Mutations in a minibinder against a Wizardvirus tail fiber assembly protein

Target, the tail fiber assembly protein or possibly one domain of it: MKPADVSADQPWLVKCGNREWWGFRRRIQHRQSEWYLLGVTHDGVKFASDRDVELVSPLGPRRFRSLPDGYVWQDYYSPDEVIRIREGIETARDAALATIQQVRELADDLDARAEAIAEANPDHVIHIEQARQHAAMIRNALGGAS

Starting binder, 84 residues: SDDEEPTMEDLMEVMDALEEAQEKLGDDPDAEVTLVIPPKAIRIIRRFARKYLPKSVAAEYADGKPITQKQAIFIAKIMMKHLQ

The site lay mainly on target strands bearing the aromatic and aliphatic residues W22, F24, Y36, L38, V45 and F47. Loops added P11, L59 and charged residues, including R26, R27, R31, D43 and R62, while W73 belonged to a helix. All structures and outcomes here were computed by a structure prediction model rather than measured, and real binding may differ. The starting binder, which the model could not place reliably on the target, served as the first running best.

Mutant 1. L11Y, in binder helix 1, was predicted to bind worse than the starting design. It exchanged an aliphatic side chain for a larger ring bearing a hydroxyl. Neither version had a reliable placement, so contacts could not explain the decline.

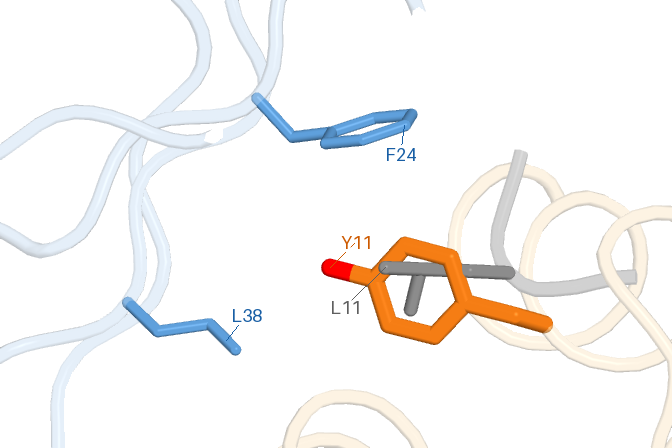
Binder mutation L11Y near target F24 and L38, with the old side chain in gray, the new one in orange and target residues in blue. The close-ups each come from a single predicted structure, whose polar contacts are dashed; the discussion ignores those that don't recur across predictions.

Mutant 2. Y52R, in helix 2, left predicted binding about unchanged and was not kept. With a positive charge in place of the aromatic ring, the binder's position on the target remained uncertain.

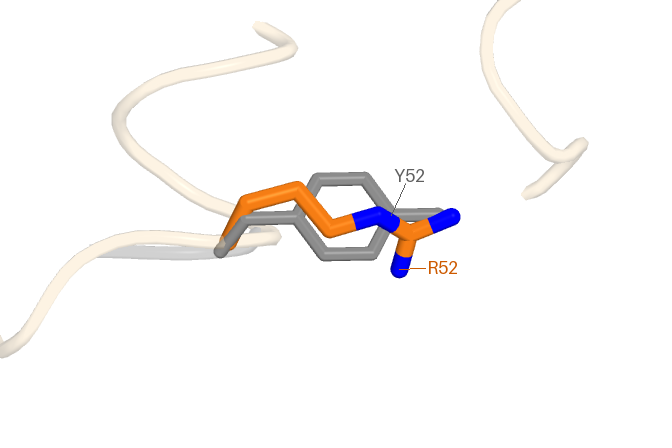
Y52R in the superposed binders, with no target residue close enough to be drawn.

Mutant 3. L18V, in helix 1, came out about level with the starting design in the prediction. Shortening this hydrophobic side chain produced no dependable docking arrangement, and the running best stayed as it was.

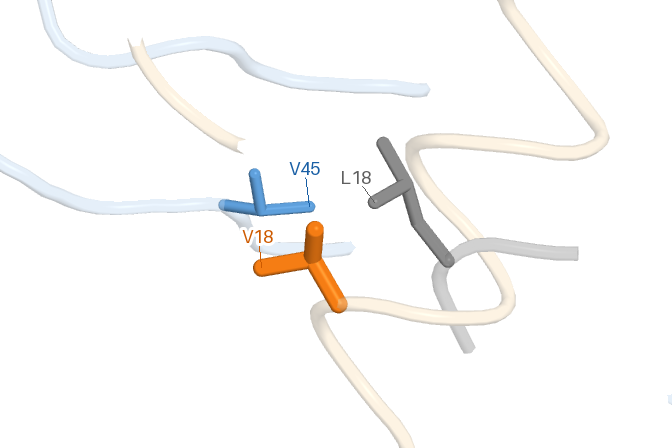
L18V beside target V45.

Mutant 4. Q84M, at the binder's C-terminal residue, was predicted to bind far better. The binder now took up a well-defined position, with M84, in the loop beyond helix 4, resting against target P11 and L59. Methionine is similar in length to glutamine but lacks its polar amide, which probably suited these two nonpolar partners. This mutant became the running best.

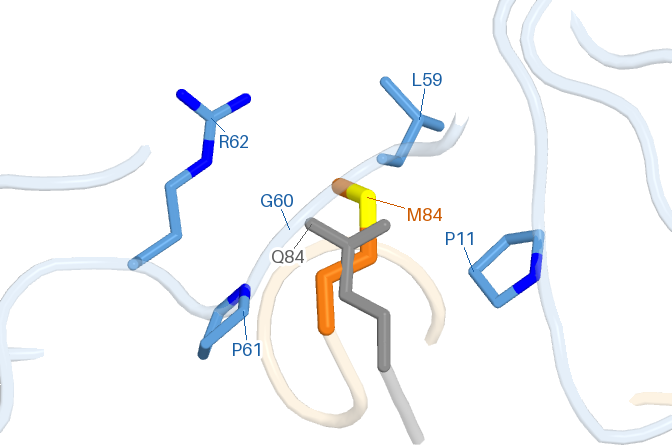
Q84M with target P11, L59, G60, P61 and R62.

Mutant 5. M15L, in helix 1, came out far behind the Q84M design in the prediction. M15 had reached target F24, Y36, L38, V45 and F47, whereas leucine retained only F24 and Y36. The binder shifted, bringing its L18 and E19 onto target Y36, moving its M12 from target R27 and Y36 to R26, and separating its M8 from target F24. The shorter, branched leucine apparently could not span the hydrophobic patch as methionine did.

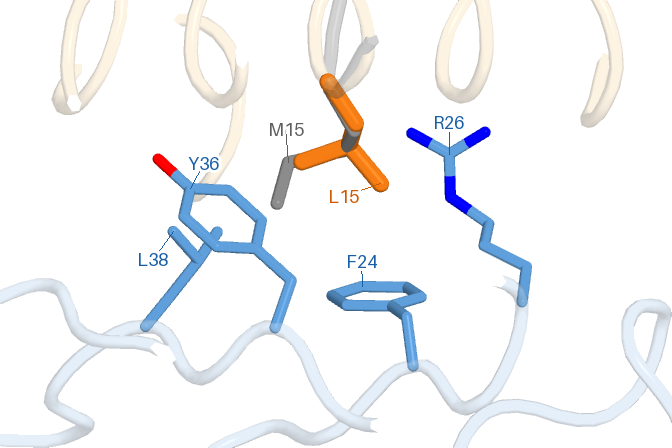
M15L in the superposed binders, with target F24, R26, Y36 and L38.

Mutant 6. With E19L, also in helix 1, the binder was predicted to bind far worse. E19 had formed salt bridges with target R26 and R31 and lain against R31 and F47. Leucine instead met target Y36, V45, K46 and F47. As the binder moved, its D16 also lost a salt bridge to target R26, although its E9 gained one. The added nonpolar contact seemed a poor substitute for the original charge pairing.

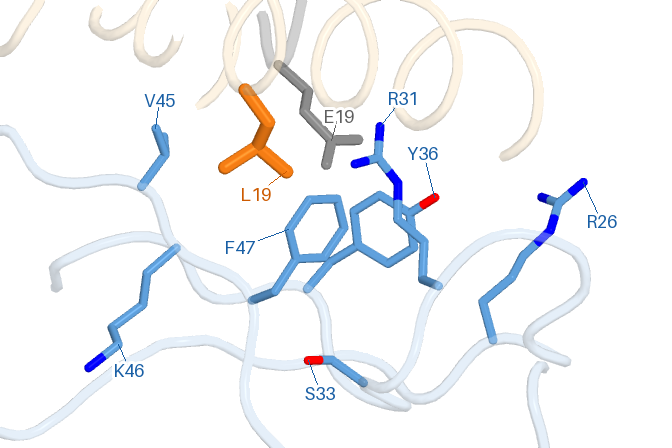
E19L among target R26, R31, Y36, V45, K46 and F47.

Mutant 7. I78W, in helix 4, fell far behind the running best in the prediction. Isoleucine had sat against target Y77, which the much larger tryptophan only grazed. The binder was displaced, losing the contact between its F74 and target I85 and the salt bridge between its K77 and target E81. The indole may have been too bulky for the earlier arrangement.

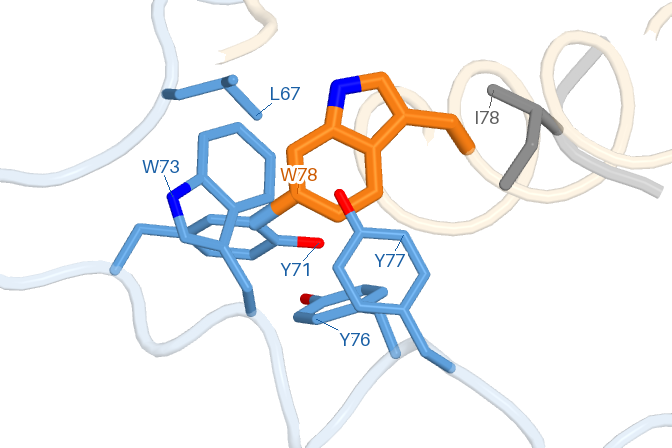
I78W with target L67, Y71, W73, Y76 and Y77.

Mutant 8. M15V was predicted to bind far worse than the running best. Of the methionine's partners on the target strands, valine reached only F24. The binder shifted so that its M8 and L11 both left target F24, while its L18 and E19 met target Y36. As with leucine, hydrophobic character without sufficient reach appeared inadequate.

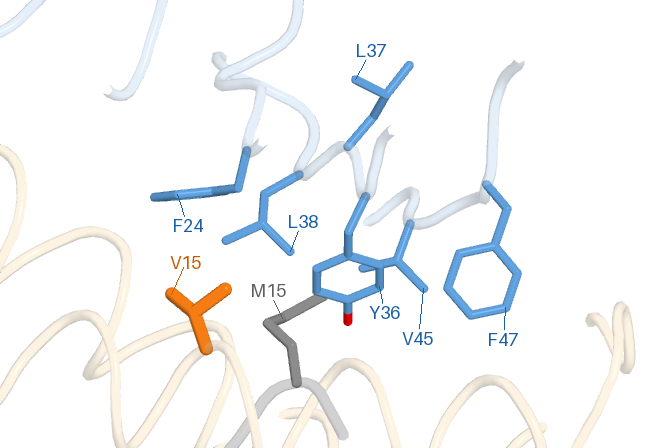
M15V facing target F24, Y36, L38, V45 and F47.

Mutant 9. M12A, in helix 1, came out far ahead in the prediction. M12 had touched target F24, R27 and Y36, and alanine kept F24 and Y36 while giving up R27. No new contact accounted for the gain. One possibility was that a small side chain let the helix settle against the aromatic residues without crowding R27. M12A/Q84M became the running best.

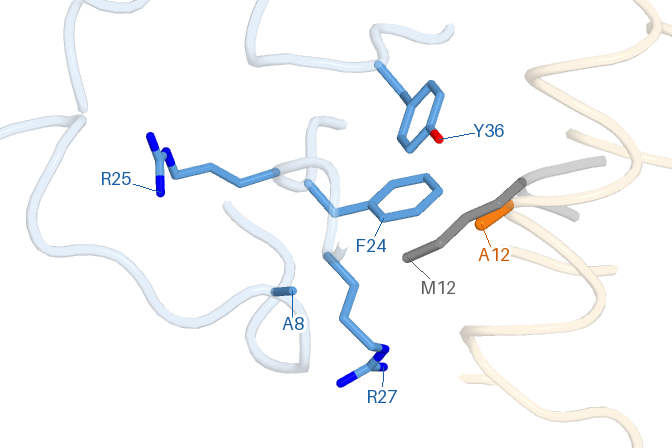
M12A with target A8, F24, R25, R27 and Y36.

Mutant 10. L11F, added to M12A/Q84M, was predicted to bind far worse. Phenylalanine preserved the leucine's contact with target F24 and also reached L38, but the binder moved. Its Q22 gained a hydrogen bond to the backbone of target V45, while its A12, M15 and M80 lost target Y36, F24 and P11, respectively. The larger ring probably made room for itself at its neighbours' expense, consistent with the earlier decline for tyrosine.

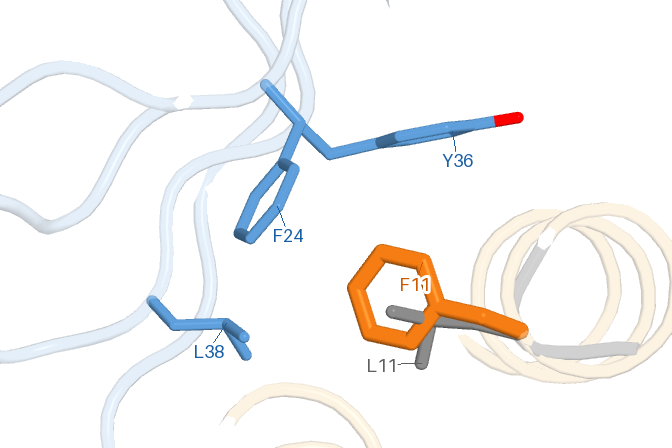
L11F in the superposed binders, near target F24, Y36 and L38.

Mutant 11. K77H, in helix 4, made little difference to predicted binding. Lysine had formed a salt bridge with target D43 and hydrogen bonds to the backbone of G39 and H42. Histidine bonded to the backbone of target G39 and G44 and leaned on L38, H42 and G44, while a shift took binder A76 away from L38. The gains and losses appeared to cancel, and K77 was retained.

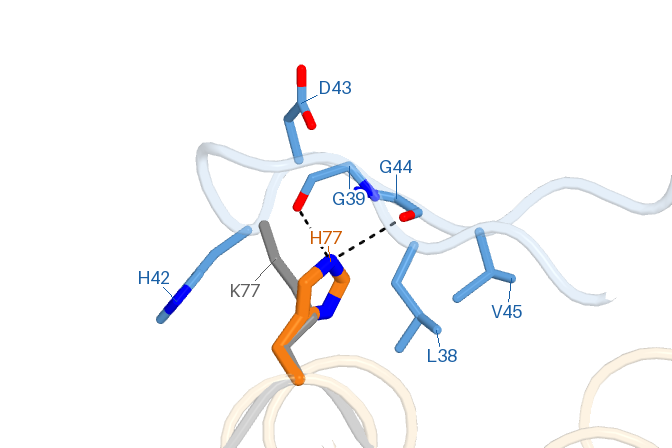
K77H in the superposed binders, with target L38, G39, H42, D43, G44 and V45.

Mutant 12. A76P, in helix 4, put the binder far behind in the prediction. Alanine had rested on target L38, but the proline mutant could not be placed reliably at all. Proline lacks the backbone amide hydrogen needed for helical hydrogen bonding, so it probably distorted the helix that also presented K77 and M80.

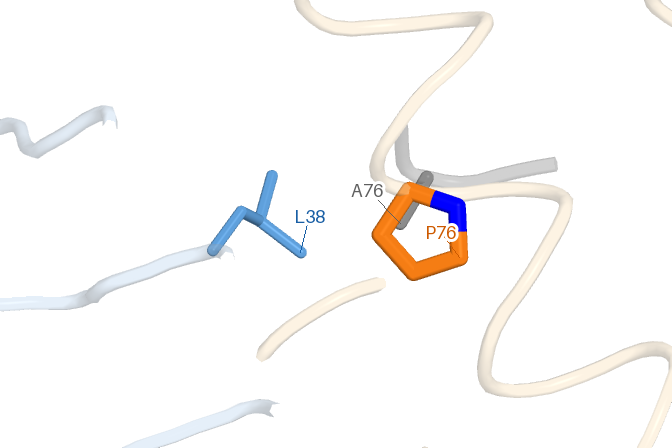
A76P in the superposed binders, beside target L38.

Mutant 13. M15L, this time in the M12A/Q84M background, was again predicted to bind far worse. Methionine had still spanned target F24, Y36, L38, V45 and F47, and with leucine the model no longer found a convincing placement. The preference for M15 thus held whether binder position 12 was large or small.

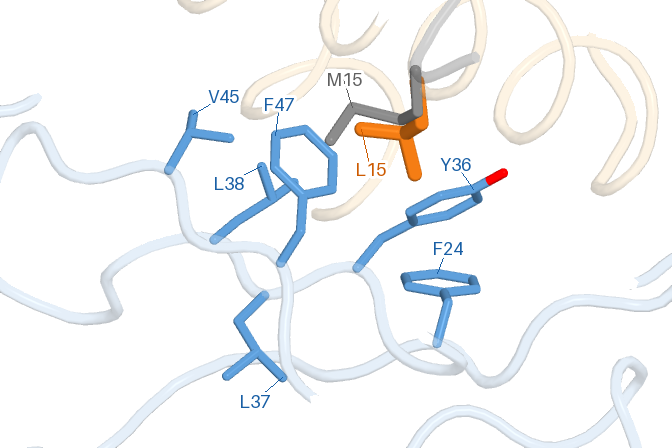
M15L with target F24, Y36, L37, L38, V45 and F47.

Mutant 14. Y52V, in helix 2, came out behind the running best in the prediction. Neither residue touched the target consistently, so the contacts offered no explanation. Valine favors helices less than arginine, which had been tolerated here in the starting design, and it may have disturbed the binder's own fold.

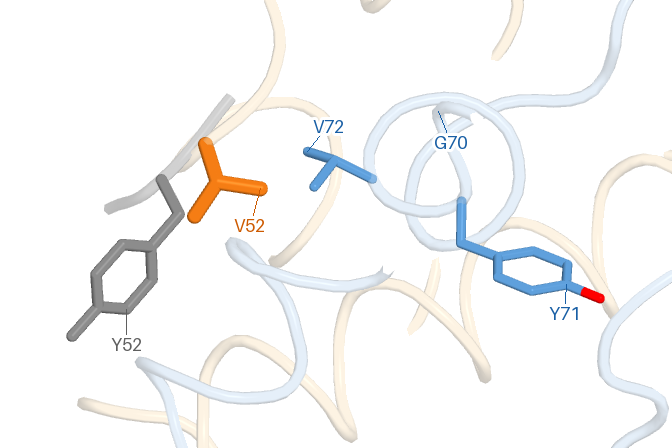
Y52V with target G70, Y71 and V72.

Mutant 15. M80I, in helix 4, was predicted to bind far worse. M80 had nestled among target P11, W22, F24 and L38, whereas the isoleucine mutant had no well-defined position on the target. Isoleucine is also hydrophobic, so the loss suggested a need for methionine's length and flexibility.

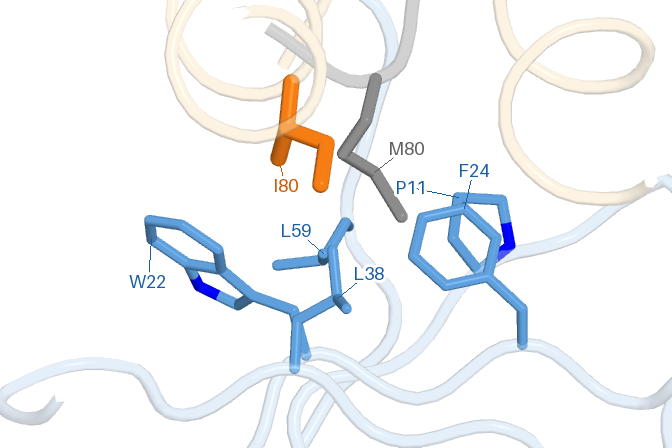
M80I among target P11, W22, F24, L38 and L59.

Mutant 16. M80N came out far behind in the prediction. The methionine's packing against target P11, W22, F24 and L38 again gave way to an uncertain placement. Asparagine probably shared isoleucine's lack of reach, and its polar amide would be costly to bury on this nonpolar surface. M80 was retained.

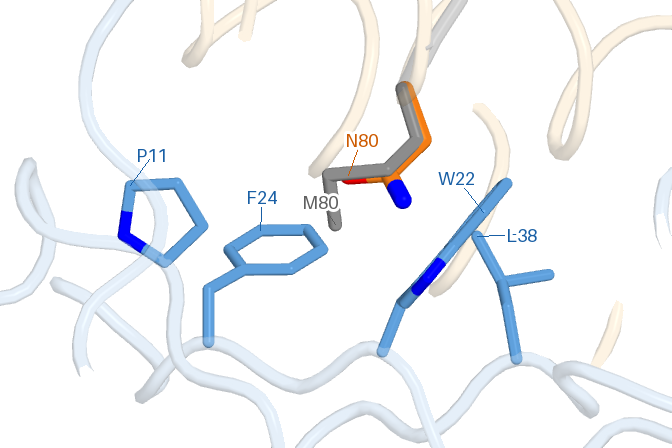
M80N in the superposed binders, with target P11, W22, F24 and L38.

The best design overall was M12A/Q84M, which had a confidently modelled interface and was predicted to bind far better than the starting binder.

Final sequence: SDDEEPTMEDLAEVMDALEEAQEKLGDDPDAEVTLVIPPKAIRIIRRFARKYLPKSVAAEYADGKPITQKQAIFIAKIMMKHLM

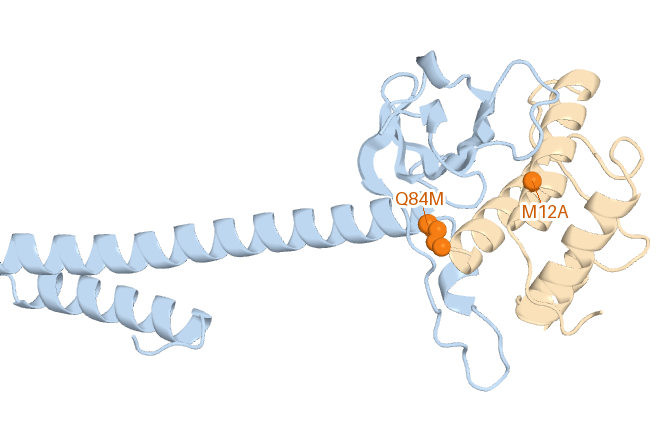
The whole final complex, with the target in pale blue, the binder in pale orange and the side chains changed by M12A/Q84M as orange spheres.

The predictions favored a binder that covered the target's hydrophobic strands with helices 1 and 4 and carried long, flexible, nonpolar side chains at positions 15, 80 and 84. In the final design, M15 spanned target F24, Y36, L38, V45 and F47, and M80 met target P11, W22, F24 and L38. M84 lay against target W22, L59 and R62, with a hydrogen bond between its backbone and that of R62. Around these methionines, the preferred residues were compact: alanine at 12, leucine at 11 and a helix-compatible alanine at 76.

Acidic residues on helix 1 complemented the target's arginines. Binder E19 paired with target R26 and R31, and binder E9, D16 and E23 paired with target R27, R26 and R31, respectively, although only E19 was tested by mutation. At binder position 77, lysine and histidine both hydrogen-bonded to the target backbone and fared about equally.

The predictions disfavored shorter or branched replacements for M15 and M80, aromatic bulk at 11 or 78, leucine in place of the charge at 19, proline at 76 and valine at 52. Extra contacts at one position brought no predicted benefit when the binder shifted and lost others, so the favored side chains were those that fitted their own patch while leaving the neighbouring interactions intact.